Reading a minibinder's interface with a glutaredoxin family protein

A phenylalanine projects from a helix of the target, a glutaredoxin family protein from Planctomycetota, with a proline and an arginine along the same face. The binder is a 92-residue minibinder. Every structure here is computed, and each effect rests on a model's assessment of the interface, with nothing measured.

Target: MNKVTFFTKDCCPLCESAWFVVERLRGRLPFDVEKIDITDPGNRRWYAMYCNDIPVIHLNGREVFRHRVSERRLRELIESAEGGA

Starting binder: MKMRVLPSKDKSPEVRRATYDMIELVRSIENYEDDELKIEMLGVLGGRILKKYGVKGLAIEIEHKGNTVTLTLTPNSIPEFIRELKEFVRSQ

Here is the predicted structure of the unmutated complex.
């Protein structure tokens, strides 16, 4: 199962808009989603890496978007990873 | 499609906070190319803003292909707002 990791924080309008796209696509394609709040105490490495660039989106451990997300591009990436065909 | 949050005659702190958040929402979605996606974001995320602050509604001006409509988003009429705005855009 493909896994999308969504790096975010509270009070982030770009994060909320990007999250809407991810959730909409999840209603149409199967993939797991993990949300990581970079401000949580256990996530200091992620905060140091991404605090000025959220939202950041990984697909299967690889960064694919920063700031905004393209629904079309994310769908294409997920479909390519699923197929192995 | 262009969206503008109209000022409210209600000057309460709740309306002022909802208005700021709605303007930030509009700015966060304006560069998406899919108009129907933007309409859904505006209705759903905008409705959450109104519910968060207990605000009865905010007026939003929409311009598309030289035509303009003003619609009121309320927390209890989100599907109707989305449908009406999609119809406006499709009729252009």

Each mutant is built on the template, the best design so far, and compared with it. Substituted residues belong to the binder, and the residues they touch belong to the target.

1. In the binder's first helix, Glu24 grazes target Pro13 and Leu25 grazes Ser17. Are Glu24Lys and Leu25Ile predicted to undermine what the template does well? Result: No, they build on it, and both are kept. Both new side chains pack against Pro13, Ile25 also reaches Glu16, and binder Ser28 gains a hydrogen bond to the Pro13 backbone. Better coverage of the nonpolar proline ring probably helps.

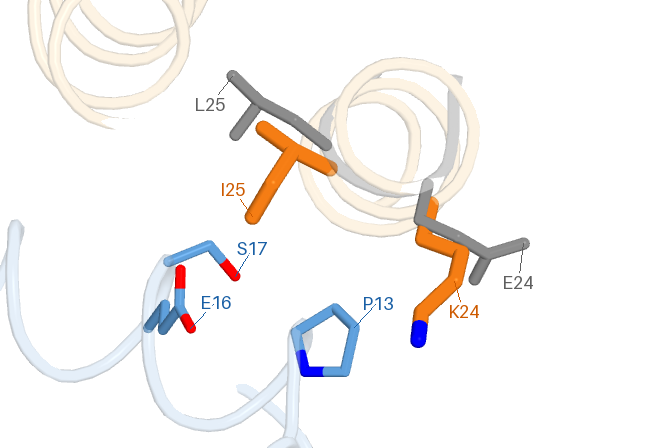
Leu25Ile and Glu24Lys near Pro13, Glu16 and Ser17, with old side chains gray, new ones orange and target residues blue. Dashes in these pictures mark polar contacts in a single prediction; the text follows the consensus of the predictions, so the two can differ.

2. Binder Asp21, Ile29 and Gly43, all helical, make no steady contact. True or false: the Asp21Trp, Ile29Met, Gly43Ala mutant is predicted to outperform the template. Result: True, and all three carry forward. Trp21 lies against target Cys11 and Pro13, Met29 brushes Ser17, and Ala43 makes no lasting contact. Binder Tyr32 gains a hydrogen bond to the Val69 backbone. The broad indole plausibly buries more surface, though its share is not isolated.

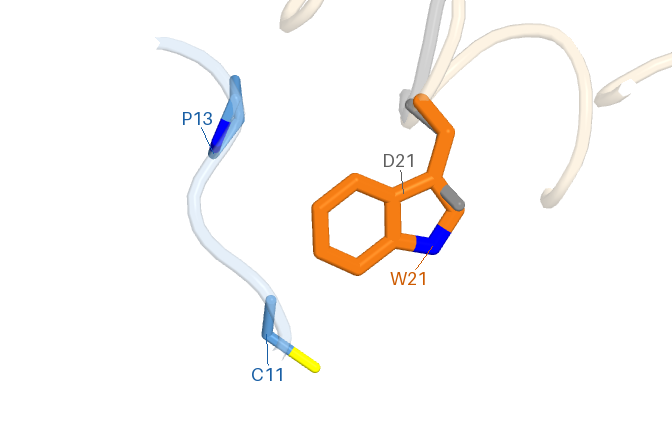
Asp21Trp beside target Cys11 and Pro13.

3. Met29 brushes target Ser17, while Leu37, in the second helix, packs against Phe20, Val21 and Arg24. Up, down or flat: predicted binding after Met29Val and Leu37Lys? Result: Down sharply, with no reliable placement of the binder. Lysine may be unwelcome on a nonpolar patch beside a positive arginine.

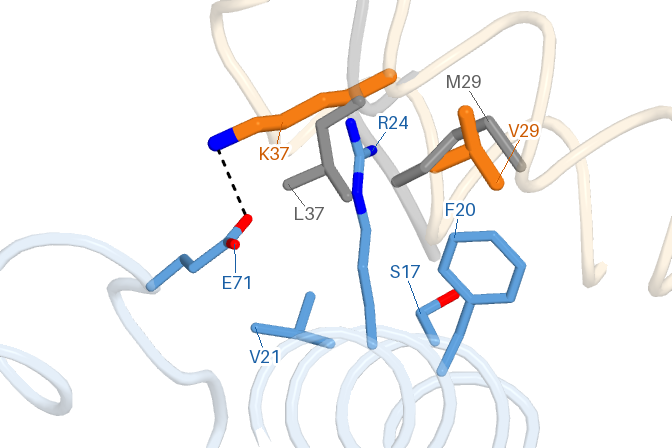
Leu37Lys and Met29Val with target Ser17, Phe20, Val21 and Arg24.

4. Trp21 covers target Cys11 and Pro13, Leu37 meets Phe20, Val21 and Arg24, and Met41 meets Ser17 and Phe20. Consider Trp21Tyr, Leu37Tyr and Met41Gln. Do they raise, lower or preserve predicted binding? Result: They lower it greatly, and the model finds no convincing complex. A bulky ring and a polar amide may both fit poorly around Phe20.

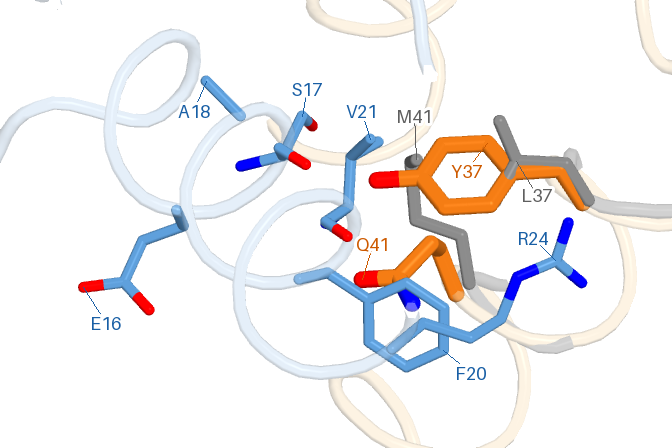
Leu37Tyr and Met41Gln, overlaid on the template's pose, near target Ser17, Phe20, Val21 and Arg24.

5. Loop residue Tyr32 touches target Val21, Arg68 and Val69, hydrogen bonding to the last. Glu40 and Met41 flank Phe20, with Glu40 forming a salt bridge to Arg24. Sort the Tyr32Met, Glu40Gln, Met41Leu mutant by prediction: stronger binder, weaker binder or no change. Result: A much weaker binder, its position uncertain. Losing both the tyrosine hydroxyl and the glutamate charge could remove two polar anchors.

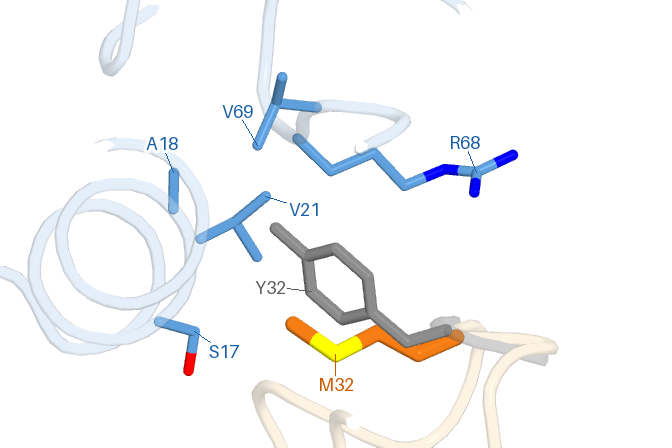
Tyr32Met, overlaid on the template's pose, near target Val21, Arg68 and Val69.

6. Loop residue Asn31 rests on target Arg68, and Leu37 on Phe20, Val21 and Arg24. What is the expected binding outcome of Asn31Glu with Leu37Met? Result: Likely improved, making this the new template. Glu31 still rests on Arg68, where its negative charge may help, although no salt bridge appears. Met37 keeps Val21 and Arg24, but both it and binder Leu45 lose Phe20, so the contacts alone do not explain the gain.

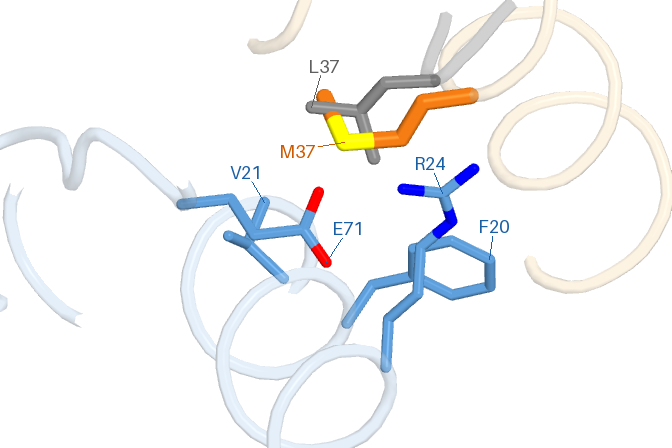
Leu37Met with target Phe20, Val21, Arg24 and Glu71.

7. Ser28 packs against target Pro13 and Leu14 and hydrogen bonds to Ser17 and the Pro13 backbone. Leu45 touches Glu16. Are Ser28Val and Leu45Asn predicted to undermine the template? Result: Yes, severely. Val28 keeps the packing but neither hydrogen bond, and binder Tyr32 loses Arg68 and its bond to Val69. A new bond from Asn45 to the Glu16 backbone apparently cannot compensate.

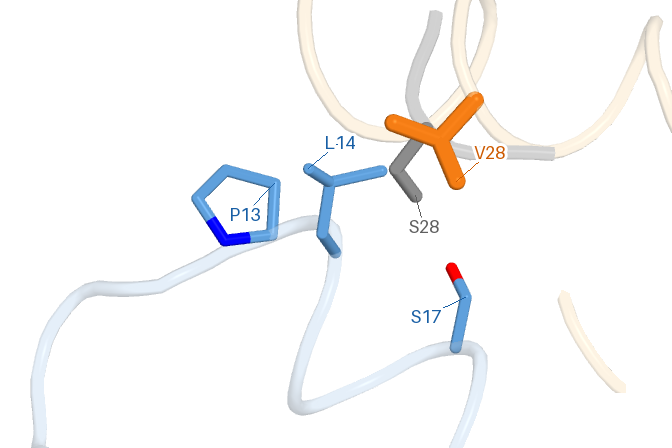
Ser28Val against target Pro13, Leu14 and Ser17.

8. Helical residues Val26 and Tyr53 have no steady target contact. True or false: the Val26Ile, Tyr53Phe mutant is predicted to outperform the template. Result: False, the two roughly tie, and the template stays. Neither new residue engages the target, which probably explains why these conservative substitutions matter little.

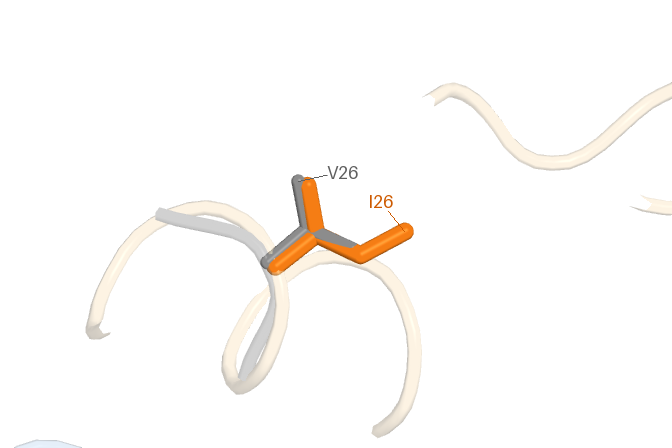
Val26Ile, with no target residue close enough to draw.

9. Glu31 and Tyr32 both lean on target Arg68, and Tyr32 also holds Val21 and the Val69 backbone. Up, down or flat: predicted binding after Glu31Ala and Tyr32Lys? Result: Far down, without a dependable binding arrangement. The loop loses an aromatic ring and trades negative charge for positive, which Arg68 may repel.

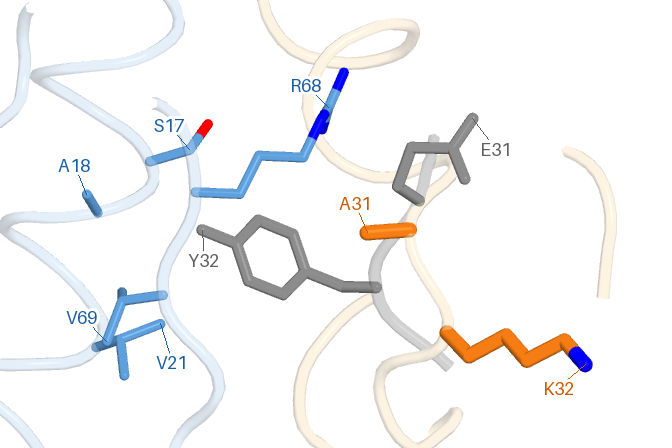
Tyr32Lys and Glu31Ala near target Val21, Arg68 and Val69.

10. Ile25 contacts target Pro13 and Glu16, Glu31 contacts Arg68, and Glu40 contacts Phe20 and Arg24. Consider Ile25Asn, Glu31Ala and Glu40Tyr. Is predicted binding raised, lowered or preserved? Result: Greatly lowered, and the model cannot settle on a complex. Both arginines lose an acidic neighbor and Pro13 a nonpolar one, any of which could matter.

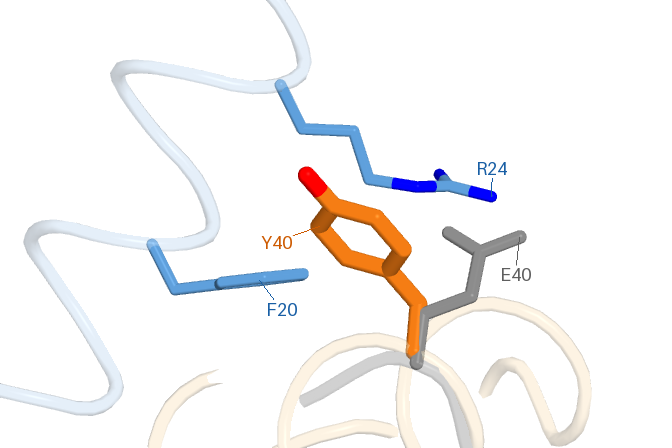
Glu40Tyr, overlaid on the template's pose, beside target Phe20 and Arg24.

11. Ser28 bonds to target Pro13 and Ser17, Glu31 meets Arg68, and Met41 lies on Ser17 and Phe20. Sort the Ser28Asn, Glu31Gln, Met41Ile mutant by prediction: stronger, weaker or unchanged. Result: Far weaker, with no trustworthy pose. Asparagine may be too large for the serine's place, and branched isoleucine may lack methionine's reach.

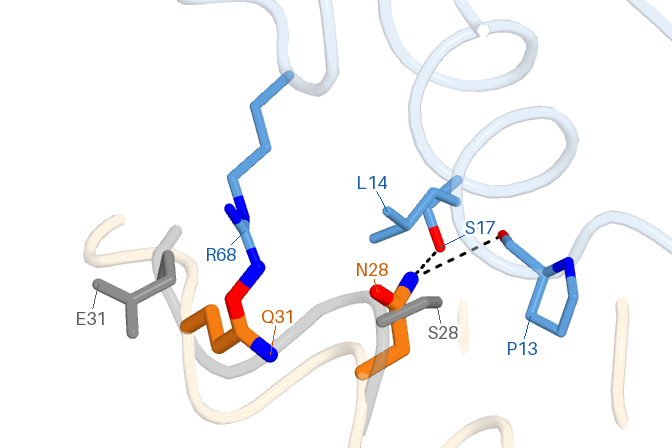
Ser28Asn and Glu31Gln with target Pro13, Leu14, Ser17 and Arg68.

12. In the second helix, Met41 touches target Ser17 and Phe20, and Leu45 touches Glu16. What binding outcome is expected from Met41His with Leu45Met? Result: Likely badly impaired, with the binder's placement unresolved. A rigid, polar imidazole may substitute poorly for a flexible, nonpolar chain against Phe20, though Leu45Met could also contribute.

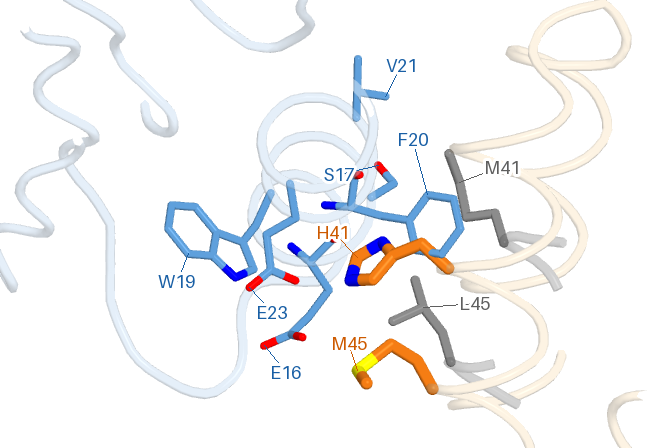
Met41His and Leu45Met, overlaid on the template's pose, near target Glu16, Ser17 and Phe20.

13. Tyr32 engages target Val21, Arg68 and Val69, while Glu40 engages Phe20 and Arg24. Are Tyr32Gly and Glu40Asp predicted to undermine the template? Result: Yes, heavily. Asp40 retains the packing and salt bridge, but Gly32 makes no steady contact. Neighboring contacts shift too, with binder Ser28 losing its Pro13 bond and Glu31 leaving Arg68. The missing tyrosine is the likelier cause.

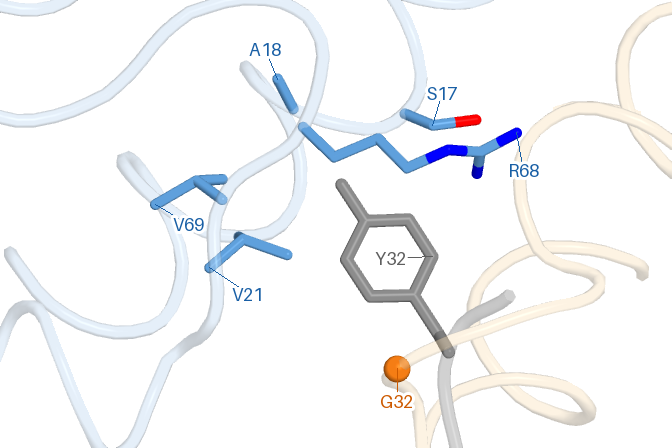
Tyr32Gly near target Val21, Arg68 and Val69.

14. Lys24 rests on target Pro13 and Glu31 on Arg68, while Glu40 pairs with Arg24 beside Phe20. True or false: the Lys24Phe, Glu31Leu, Glu40Thr mutant is predicted to outperform the template. Result: False, it falls far short. Phe24 keeps Pro13, and Leu31 adds Leu14 and a backbone hydrogen bond to Arg68. Thr40 still touches Phe20 but forms no salt bridge, a loss that may outweigh those additions.

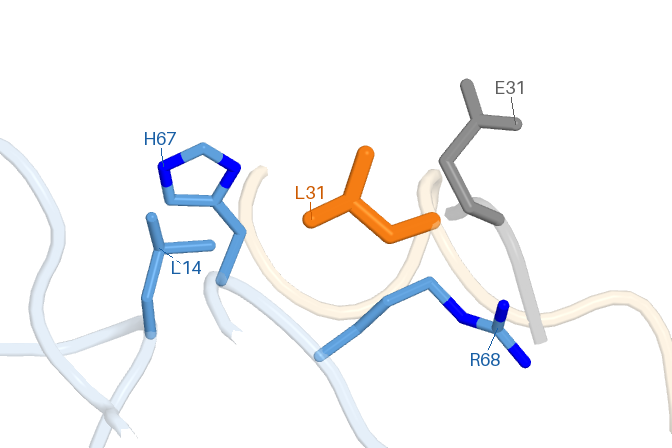
Glu31Leu with target Leu14, His67 and Arg68.

15. Lys24 and Ser28 both pack against target Pro13, and Ser28 supplies two hydrogen bonds. Up, down or flat: predicted binding after Lys24Glu and Ser28Gly? Result: Steeply down. Glu24 still meets Pro13, but Gly28 only skims Leu14, Ser17 and Arg68. Glycine offers no hydroxyl and tends to loosen helices, a plausible explanation.

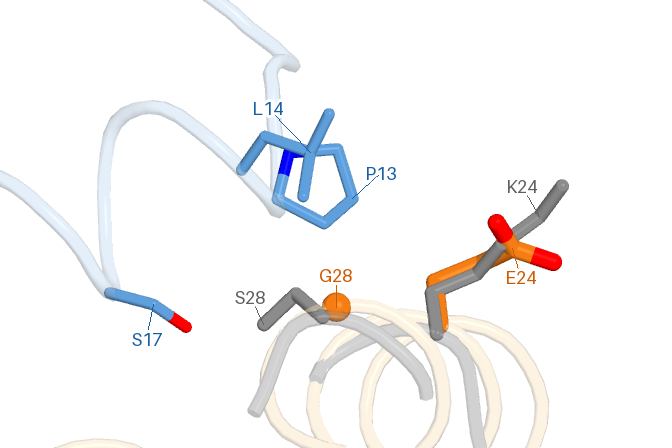
Ser28Gly and Lys24Glu near target Pro13, Leu14 and Ser17.

16. Ile25 sits on target Pro13 and Glu16, and Glu31 on Arg68. Consider Ile25Pro and Glu31Met. Do they raise, lower or preserve predicted binding? Result: They lower it drastically, leaving no credible docked structure. Proline lacks a backbone amide hydrogen and may distort the first helix.

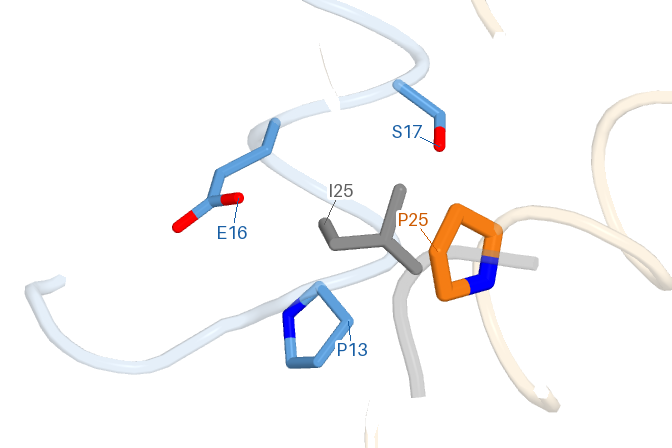
Ile25Pro near target Pro13, Glu16 and Ser17.

17. Ile25 meets target Pro13 and Glu16, while Glu40 and Met41 share Phe20 and reach Arg24 and Ser17, respectively. Sort the Ile25Arg, Glu40Gly, Met41Val mutant by prediction: stronger, weaker or unchanged. Result: Much weaker, with the complex in doubt. Shortening two side chains probably uncovers Phe20, and glycine cannot form the salt bridge.

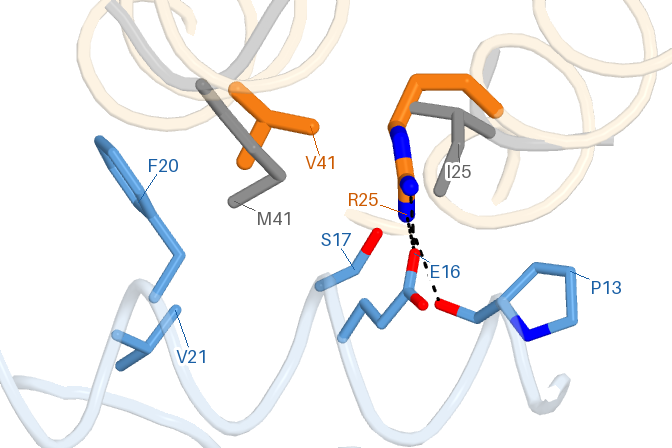
Ile25Arg and Met41Val with target Pro13, Glu16, Ser17 and Phe20.

18. Ile25 and Ser28 share target Pro13, with Ser28 also bonding to Ser17. What binding outcome is expected from Ile25Met with Ser28Asn? Result: Likely severely impaired. Met25 has no steady contact, Asn28 keeps only Leu14, and binder Tyr32 loses Arg68 and its Val69 bond. Similar chemistry seems insufficient when the shapes change.

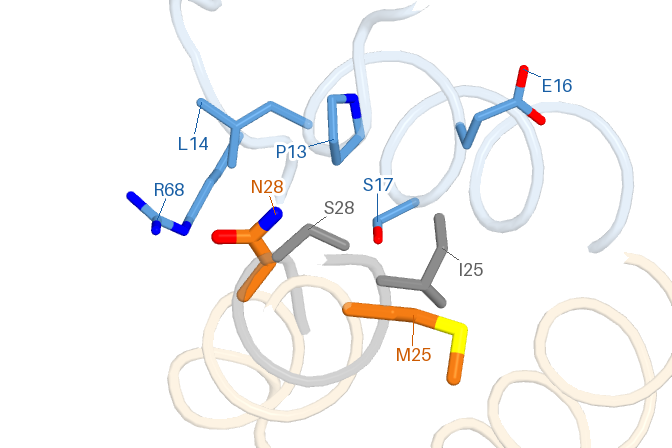
Ser28Asn and Ile25Met near target Pro13, Leu14, Glu16 and Ser17.

The best design overall is mutant 6, predicted to bind far better than the start, with a confidently modelled interface. It carries Asp21Trp, Glu24Lys, Leu25Ile, Ile29Met, Asn31Glu, Leu37Met and Gly43Ala.

Final binder: MKMRVLPSKDKSPEVRRATYWMIKIVRSMEEYEDDEMKIEMLAVLGGRILKKYGVKGLAIEIEHKGNTVTLTLTPNSIPEFIRELKEFVRSQ

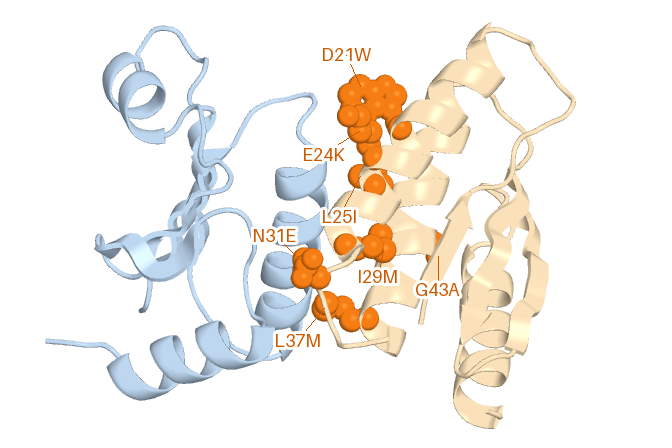
The final complex, with the target pale blue, the binder pale orange and side chains that differ from the start as orange spheres.

Because substitutions always come in groups, preferences at single positions are inferences. Around target Pro13, the predictions favor packing from binder Trp21, Lys24 and a branched Ile25, with a small hydroxyl side chain, Ser28, bonding to the Pro13 backbone and Ser17. In the binder's loop, they favor Glu31 beside target Arg68 and aromatic Tyr32 reaching Val21 and the Val69 backbone. In the second helix, they favor nonpolar Met41 and Val44 on target Phe20, flexible Met37 on Val21 and Arg24, and acidic Glu40 paired with Arg24.

The predictions argue against replacing binder Ser28, Tyr32 or Met41, removing the charge at position 40, putting proline or a polar residue at 25, or placing lysine beside the target's arginines.